# Designing a helical binder against the W161 face of a CBM-cenC domain

## The site and the starting design

The most distinctive feature of this site is a loop tryptophan, with a histidine and a phenylalanine on the strand nearby and an arginine two residues along. It belongs to a CBM-cenC domain-containing protein from Verrucomicrobiota; domains of this family typically bind carbohydrates. The binder is a 69-residue minibinder that meets the target mostly through its second helix. The structures and the binding effects described here are all computed estimates, and only experiments could confirm them.

Target sequence: MSYRVSLTVLLAAMASFSSLCRADEALNLENPGFEADRQGWVWGKEDSESELSRVTTESAYKGKLGLSVIVADGEQAPMGSSVLSNKVPVEPGSVYRMTFYARCNEKSGIGVMLQFYNEGFSIVGDAKQILPMEVGDWTEYKVEAPAPPNAAYAAIFIHSWSRNRCNVDFDDFTISKVTKP

Starting design: MTEEEKKLEKDFLEKMAEFEEEVKEIIEEEDPDDDPEVKRLKIQKVINKAEIYYQTYELNIRYLRALRR

Folding the sequences together gives this model.
């Protein structure tokens, strides 16, 4: 009997809490739970200078660190928050799923977008988004979208629009290629 | 400016021009009921999309420039 089969089953079981029904192909998001602080994610200039989005211990769902996004007043942060993941390769026509956990500490105007890009990093298609706006404890959110024509990459964009207020924690992001039998 | 940066900038500027024209078309629409809140919401949707393009473009152009240094 092969120990490699046992290790493969163990690794699949460790990932299965989020994908029990099927074996989706997880894509390589860098630092998806913020345990390496901001590594792999890009902050908007205004966000970084105003410290709107911060990696903290208080915003963790899993592990030691998570992302806190607080925009107390739209007048104090006119461009809002902006945090973008690394890009992952995708194939046009394939279906991709973004998942994450969010805890909304007060009614919030923030969006989490699964964005597709061409080879030149221009946005292609409409972003599929979800807005965790209502107060509540940690909740898992899921969004599925097909990669449009000319898509080469996907990324996660976390953005509070200008003049929106928010107070939301995020952690434990994934992007997977949806595989159907 | 590299060829990749030029292409990204051109695509961005073309898209922003499309958003400007879309707003102009909404403003110029004749509405017999003339409900200003409906027009406001339509314009706000275009502005929200344009903001996504602008913010993402800024992040991506910075990334491309960093690769060249």
């Amino acid at each position: 009997m092969s120990y490699r089969v046992s290790l493969t089953v163990l690794l699949a079981a460790m990932a299965s809490f989020s994908s029990l029904c099927r074996a989706d192909e997880a894509l390589n998001l860098e630092n998806p739970g913020f345990e390496a602080d901001r590594q792999g994610w890009v902050w908007g200039k205004e966000d970084s200078e105003s410290e709107l989005s911060r990696v903290t211990t208080e915003s963790a769902y899993k592990g030691k660190l998570g992302l806190s996004v607080i925009v107390a007043d739209g007048e104090q942060a006119p461009m809002g928050s902006s945090v973008l993941s690394n890009k992952v390769p995708v194939e046009p026509g394939s279906v991709y799923r973004m998942t994450f956990y969010a805890r909304c500490n007060e009614k919030s105007g923030i969006g989490v977008m699964l964005q597709f890009y061409n080879e030149g990093f221009s946005i292609v298609g409409d972003a599929k988004q979800i807005l965790p706006m209502e107060v509540g404890d940690w909740t898992e959110y899921k969004v599925e979208a097909p990669a449009p024509p000319n898509a080469a990459y996907a990324a996660i964009f976390i953005h509070s629009w200008s003049r929106n207020r928010c107070n939301v924690d995020f952690d434990d992001f994934t992007i997977s290629k949806v595989t159907k039998p | 400016m590299t060829e990749e940066e030029k292409k990204l900038e051109k695509d961005f500027l073309e898209k922003m021009a499309e958003f400007e024209e879309e707003v102009k078309e909404i403003i110029e629409e004749e509405d017999p009921d003339d409900d200003p809140e409906v027009k406001r919401l339509k314009i706000q949707k275009v502005i929200n999309k344009a903001e996504i393009y602008y913010q993402t473009y800024e992040l991506n152009i910075r990334y491309l420039r960093a690769l060249r240094r």

That tryptophan is the target's W161. In the starting design, binder residues N48, E51 and I52 sat against it. Further along helix 2, Q55 and T56 faced the strands, L59 lay on V42 and L84, and N60, Y63 and L64 gathered around the target's F121. Helix 1 added L8 and D11, both at S122. Each design below changed the template, meaning the best-ranked design so far.

## F121 and the length of helix 2

The first design carried a single replacement, L64N. Near the end of helix 2, L64 rested its greasy side chain on the target's F121. The replacement ranked worse, and the template stayed as it was. The model did not place N64 with confidence, so no new contacts can be read. A likely reason is that a polar amide is a poorer partner for an aromatic ring than leucine.

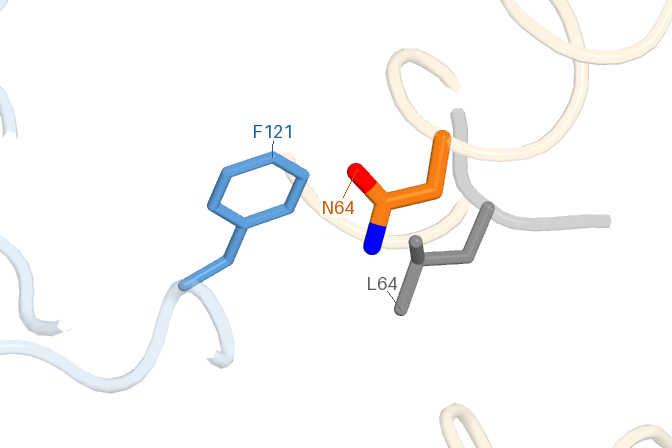
Binder replacement L64N beside the target's F121, with the old side chain in gray, the new one in orange and the target in blue. Each close-up shows one of several predicted models, with close polar atoms joined by dashes; the text counts only contacts that most of the models share.

The next design combined E51V, I52L, R62A and Y63F. E51 had hydrogen-bonded to S162 and touched H159 and W161; I52 filled the space by M113, F157 and W161; R62 hydrogen-bonded to the backbone of W43; Y63 lay on F121. Predicted binding was greatly reduced, and nothing was carried forward. The pose was too uncertain to show what replaced those contacts. Losing two charged side chains, E51 and R62, may have contributed, but the four changes cannot be separated.

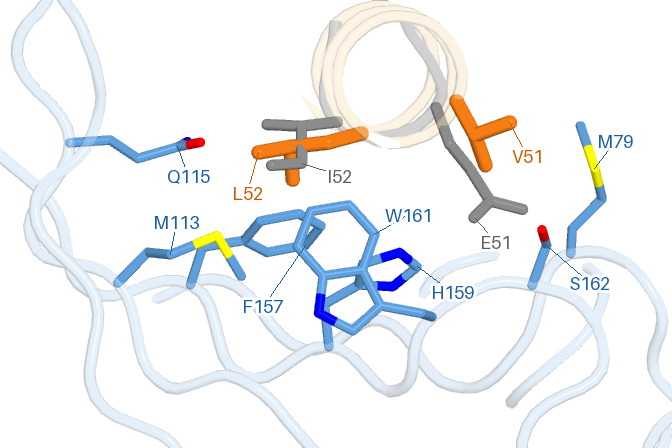
Binder replacements E51V and I52L near the target's M113, F157, H159, W161 and S162.

L8R, Y63M and L64I came together next. L8 touched S122 from helix 1, while Y63 and L64 both covered F121. This design was predicted to bind worse than the template, which was kept. Again the new side chains had no reliable placement. The contacts therefore give no reason, and the blame cannot be assigned to one residue.

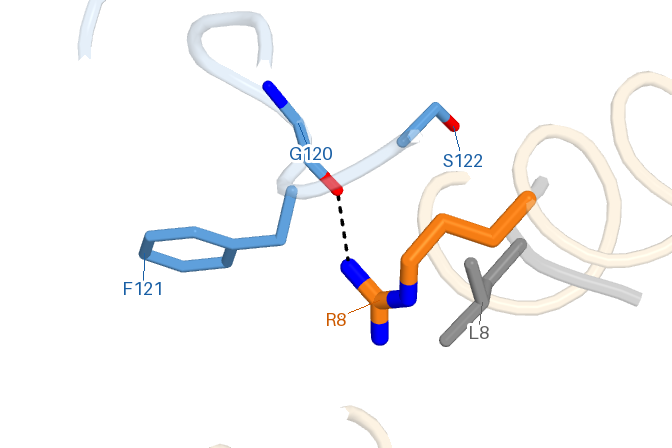
Binder replacement L8R near the target's G120, F121 and S122.

## V42, L84 and their neighbors

L59K changed a residue in the middle of the helix 2 face, where leucine lay against V42 and L84. The replacement was predicted to improve binding, and K59 entered the template. The lysine kept both greasy contacts and added S82, with a hydrogen bond to it. Lysine's long carbon chain can plausibly lie along greasy neighbors while its charged end reaches a polar one.

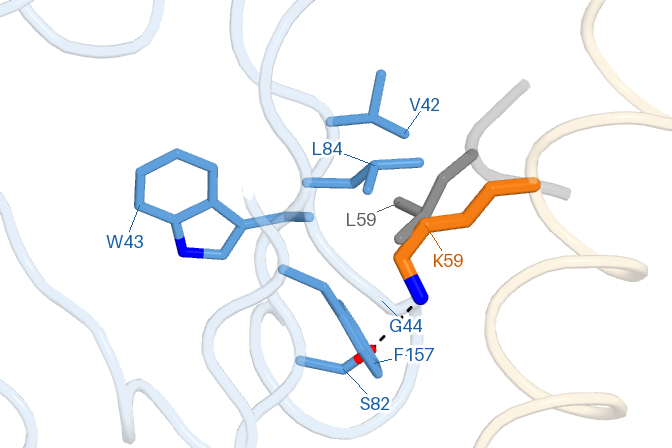
Binder replacement L59K against the target's V42, S82 and L84.

The following design joined N48D, E51H and L64A. N48 touched W161, E51 hydrogen-bonded to H159, and L64 covered F121. It ranked far worse, so all three were dropped. No dependable interface was modelled. Alanine's smaller surface against F121 and the loss of E51's negative charge are both possible causes, but the trio does not say which mattered.

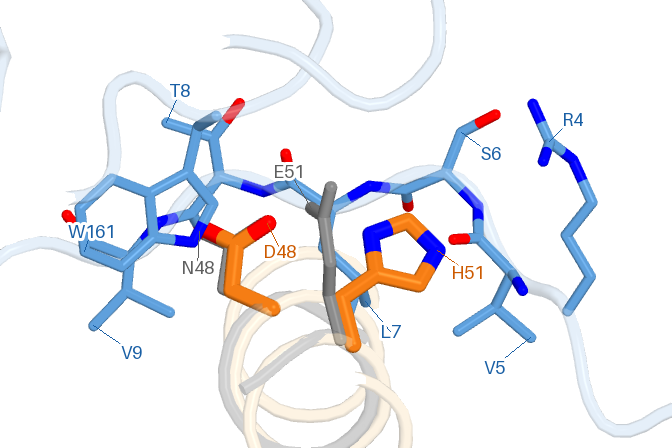
Binder replacements N48D and E51H near the target's W161 and strand residues such as V5 and L7, laid onto the template's pose.

N60D was then made alone. N60 hydrogen-bonded to K87 and to the backbone of F121, and also lay against F121's ring. Predicted binding fell sharply, and N60 was retained. This is surprising, since an acid near a lysine might be expected to help. With no trustworthy pose for D60, the contacts leave the result unexplained.

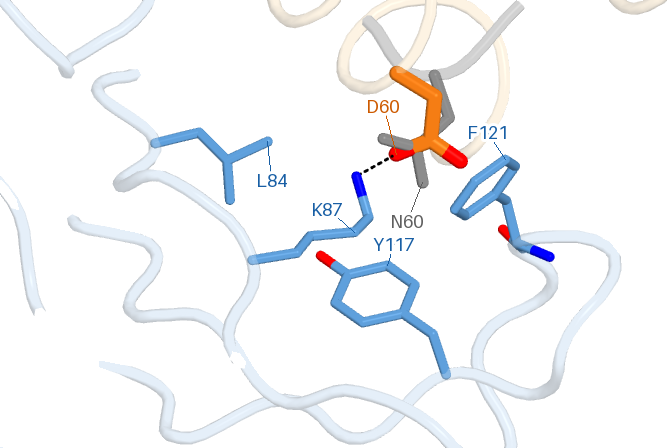
Binder replacement N60D near the target's K87 and F121.

K59I returned to the middle of the helix. K59 at that point touched V42, S82 and L84 and hydrogen-bonded to S82. The modelled interaction got stronger, and I59 replaced K59 in the template. Isoleucine gave up the S82 contacts but reached W43 and G44 while keeping V42 and L84. Greasy contact across this patch probably made up for the lost hydrogen bond, though that does not explain why lysine had earlier outranked leucine here.

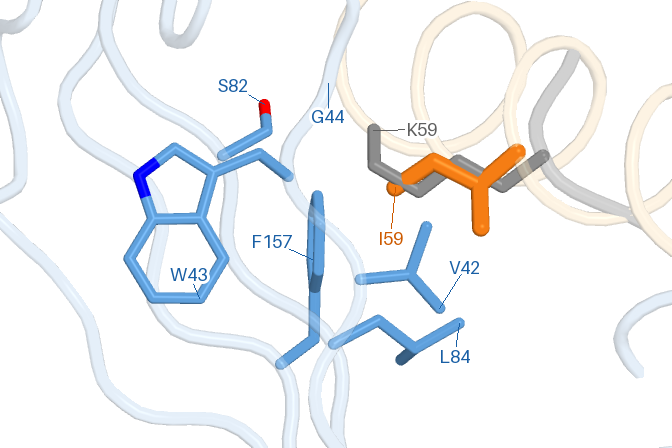
Binder replacement K59I against the target's V42, W43, G44 and L84.

## From W161 to I123

I52A shortened the side chain sitting among M113, F157 and W161. It ranked worse, and I52 stayed. Alanine came only marginally near those residues and H159. The small methyl group probably left space that isoleucine had filled, and a new contact between E51 and S162 did not make up for it.

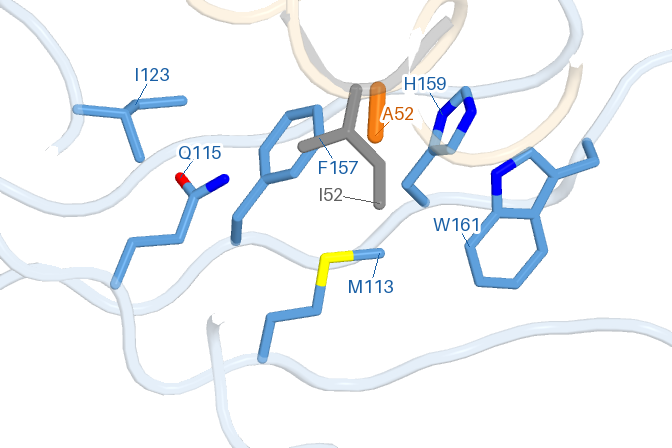
Binder replacement I52A near the target's M113, F157, H159 and W161.

N48D, Y53H and L64M were combined next. N48 touched W161 and made a hydrogen bond to it through its own backbone, Y53 lay against I123, and L64 covered F121. The design was predicted to bind better, and all three replacements joined the template. D48 kept both W161 contacts and added a salt bridge with R163, H53 still met I123, and M64 touched G120 as well as F121. Opposite charges at D48 and R163 offer a plausible reason, but the gain belongs to the set.

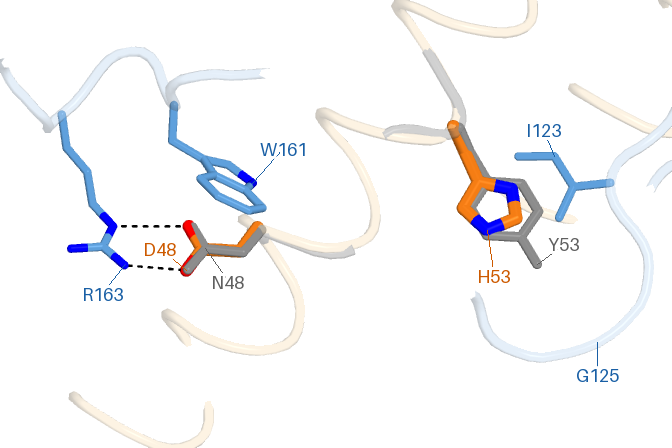
Binder replacements N48D and Y53H near the target's I123, W161 and R163.

T56D put an acid where threonine hydrogen-bonded to Q115 and touched Y117 and I123. Predicted binding was reduced, so T56 remained. D56 actually kept these contacts and gained a hydrogen bond to Y117, while N60 lost its bond to the backbone of F121. The direct contacts look no poorer, and they do not clearly explain the drop.

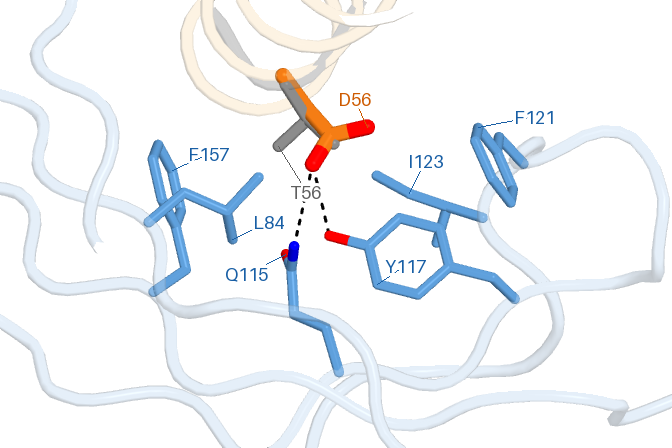
Binder replacement T56D near the target's Q115, Y117 and I123.

## K87, M79 and W43

N60T tested the K87 and F121 position again, where asparagine held K87, the F121 backbone and the F121 ring. It ranked worse than the template, which kept N60. Threonine touched only F121. Losing both of asparagine's hydrogen bonds is the likely cost.

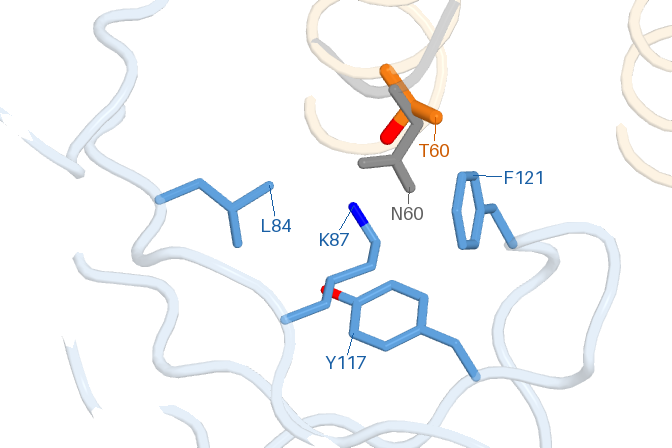
Binder replacement N60T near the target's K87 and F121.

Y54W exchanged one large aromatic for another at a residue lying on M79. Predicted binding was about the same, and Y54 was kept. W54 also lay on M79, while a few neighboring contacts disappeared, including one between E51 and M79. Both rings probably offer this methionine a similar greasy surface.

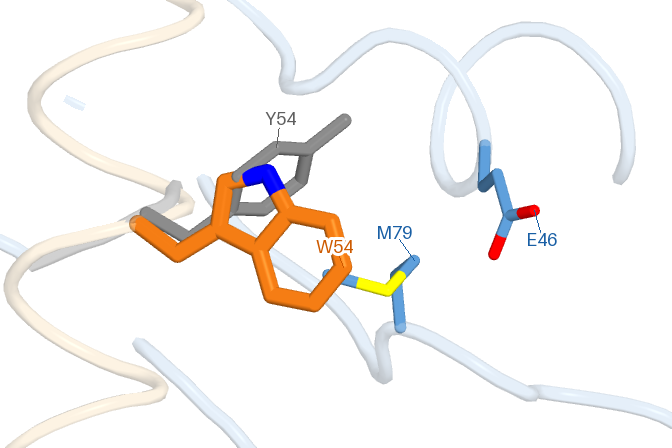
Binder replacement Y54W beside the target's M79 and E46.

R62Y removed the arginine that hydrogen-bonded to the backbone of W43. The replacement was predicted to impair binding, and R62 stayed in place. Y62 made no lasting contact with the target, and Q55 lost its touch on S82. The missing hydrogen bond is the simplest explanation.

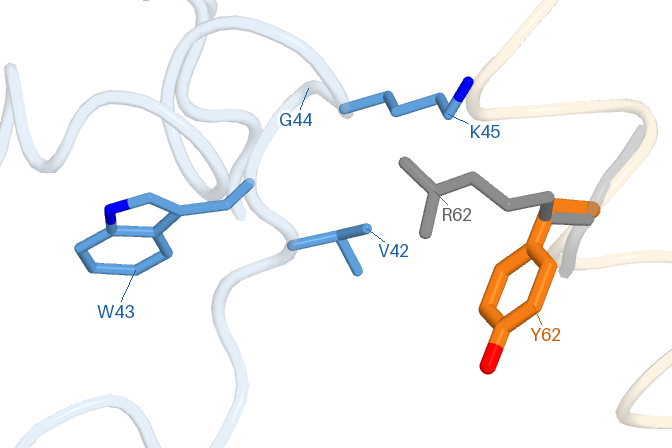
Binder replacement R62Y near the target's V42, W43, G44 and K45.

## The central face of helix 2

I52A, T56D, I59L and N60T were made together. In the template, I52 filled the M113, F157 and W161 area; T56 hydrogen-bonded to Q115; I59 covered V42, W43, G44 and L84; and N60 held K87 and F121. The combination ranked better and became the template.

A52 now touched only W161, D56 hydrogen-bonded to Y117, and T60 hydrogen-bonded to K87. L59 spread over S82 and V83 as well as isoleucine's four neighbors. That wider greasy contact may have helped, but three of these replacements had ranked worse when made alone, the alanine in an earlier template. The benefit can be credited only to the combination.

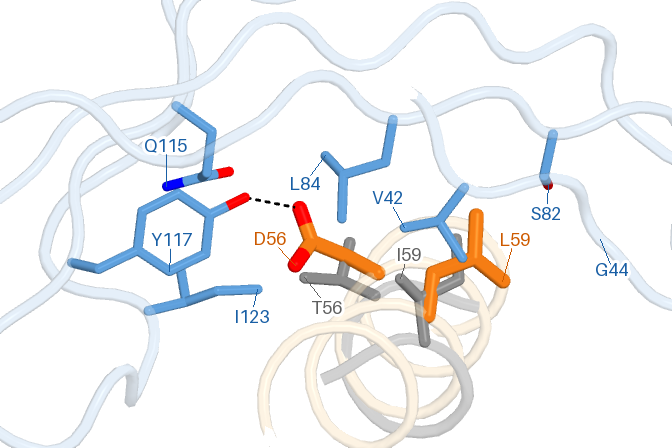
Binder replacements T56D and I59L near the target's V42, S82, L84, Y117 and I123.

Q44R, A52V, D56L and L67M followed as a group. Q44 touched R163, A52 touched W161, D56 held Y117 by a hydrogen bond, and L67 was only just near F121. This design was predicted to bind worse and was set aside. V52 regained M113 and F157, and L56 reached L84 and Q115, yet D56's hydrogen bond was gone, as were E51's contacts with S162. R44 also placed a positive charge close to the positive R163, a probable penalty among several changes.

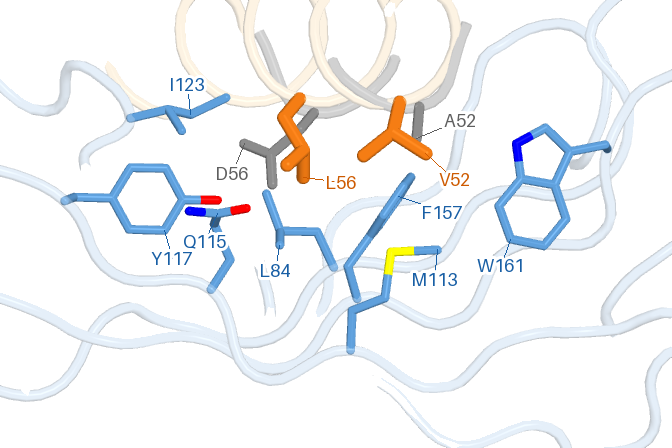
Binder replacements A52V and D56L near the target's M113, Y117, F157 and W161.

The next set was A52S, D56L, L59F and T60I. It altered the W161 contact of A52, the Y117 hydrogen bond of D56, the broad strand contact of L59 and the K87 hydrogen bond of T60. Predicted binding was far worse, and the template did not change. The new side chains were not placed confidently. Replacing D56 and T60 with greasy residues removed two polar partners, which may have mattered, but the set cannot be untangled.

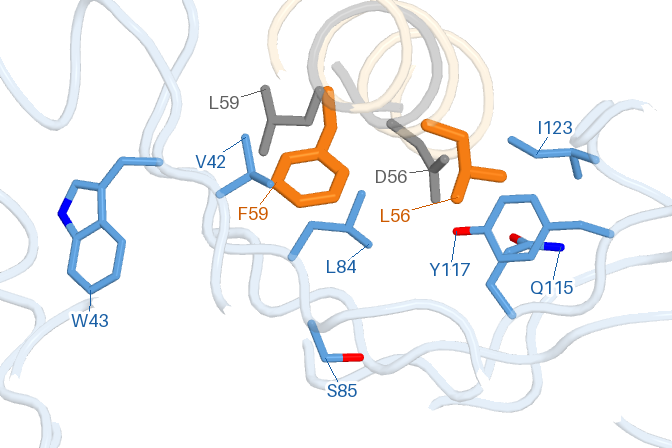
Binder replacements D56L and L59F near the target's V42, L84, Y117 and I123, laid onto the template's pose.

## S122, R163 and S82

L8F, D48E and Q55R changed three separate places. L8 touched S122; D48 met W161 and formed the salt bridge with R163; Q55 touched M79 and hydrogen-bonded to S82. The design ranked far worse, and none was adopted. F8 added F121, and R55 gained F157, H159 and the backbone of M79, but E48 kept W161 without the salt bridge. Losing that charge pairing is a plausible part of the cost, alongside the loss of Q55's bond to S82.

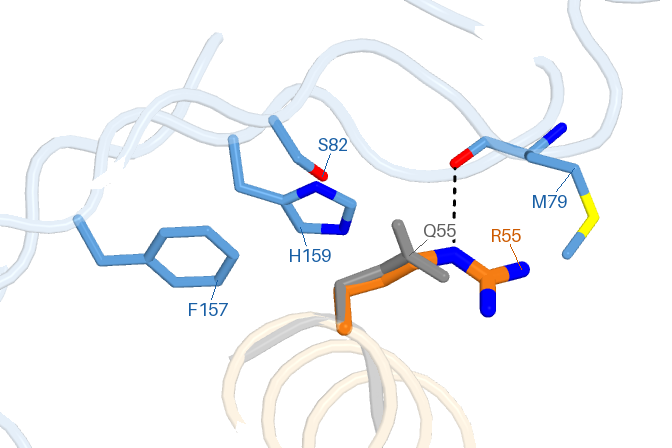
Binder replacement Q55R near the target's M79, S82, F157 and H159.

## The assembled interface

The best-ranked design was the one that combined A52, D56, L59 and T60 with the earlier D48, H53 and M64. It was predicted to bind far better than the start. Position 59 had passed through lysine and isoleucine and returned to leucine, now in different surroundings.

Best design: MTEEEKKLEKDFLEKMAEFEEEVKEIIEEEDPDDDPEVKRLKIQKVIDKAEAHYQDYELTIRYMRALRR

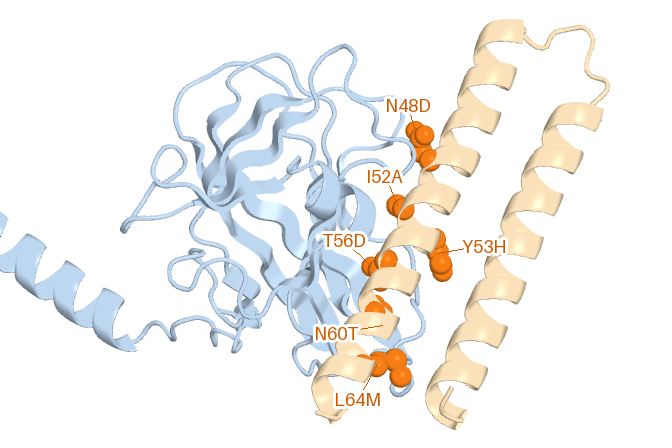
The whole complex, with the target in pale blue, the binder in pale orange and side chains that differ from the start as orange spheres.

## What this target wants from a binder

The predictions favor a helix that pairs greasy contacts with well-placed polar ones. At position 59, facing V42 and L84, leucine, isoleucine and lysine all appeared in designs that ranked better, so the spot tolerates variety. Phenylalanine appeared only in a much poorer group, which leaves its own effect open.

Near W161 and R163, they favor an acid at 48, preferably aspartate: it formed the salt bridge that glutamate did not. Its support comes from groups, one of which did badly. Keeping E51 also looks prudent, since both designs that replaced it ranked far worse. Positive charge at 44, close to R163, is best avoided.

Around F121, position 64 appears to need a greasy side chain of good length. Asparagine alone was unfavorable, and methionine belonged to an improved set. R62 deserves to stay for its hold on the W43 backbone, while position 54 accepts either tyrosine or tryptophan against M79.

Positions 52, 56 and 60 depend on their surroundings. Alanine, aspartate and threonine there each ranked worse alone but better together with L59, so they are best treated as a set. Aspartate at 60 is the clearest single change to avoid, even though its contacts do not explain why.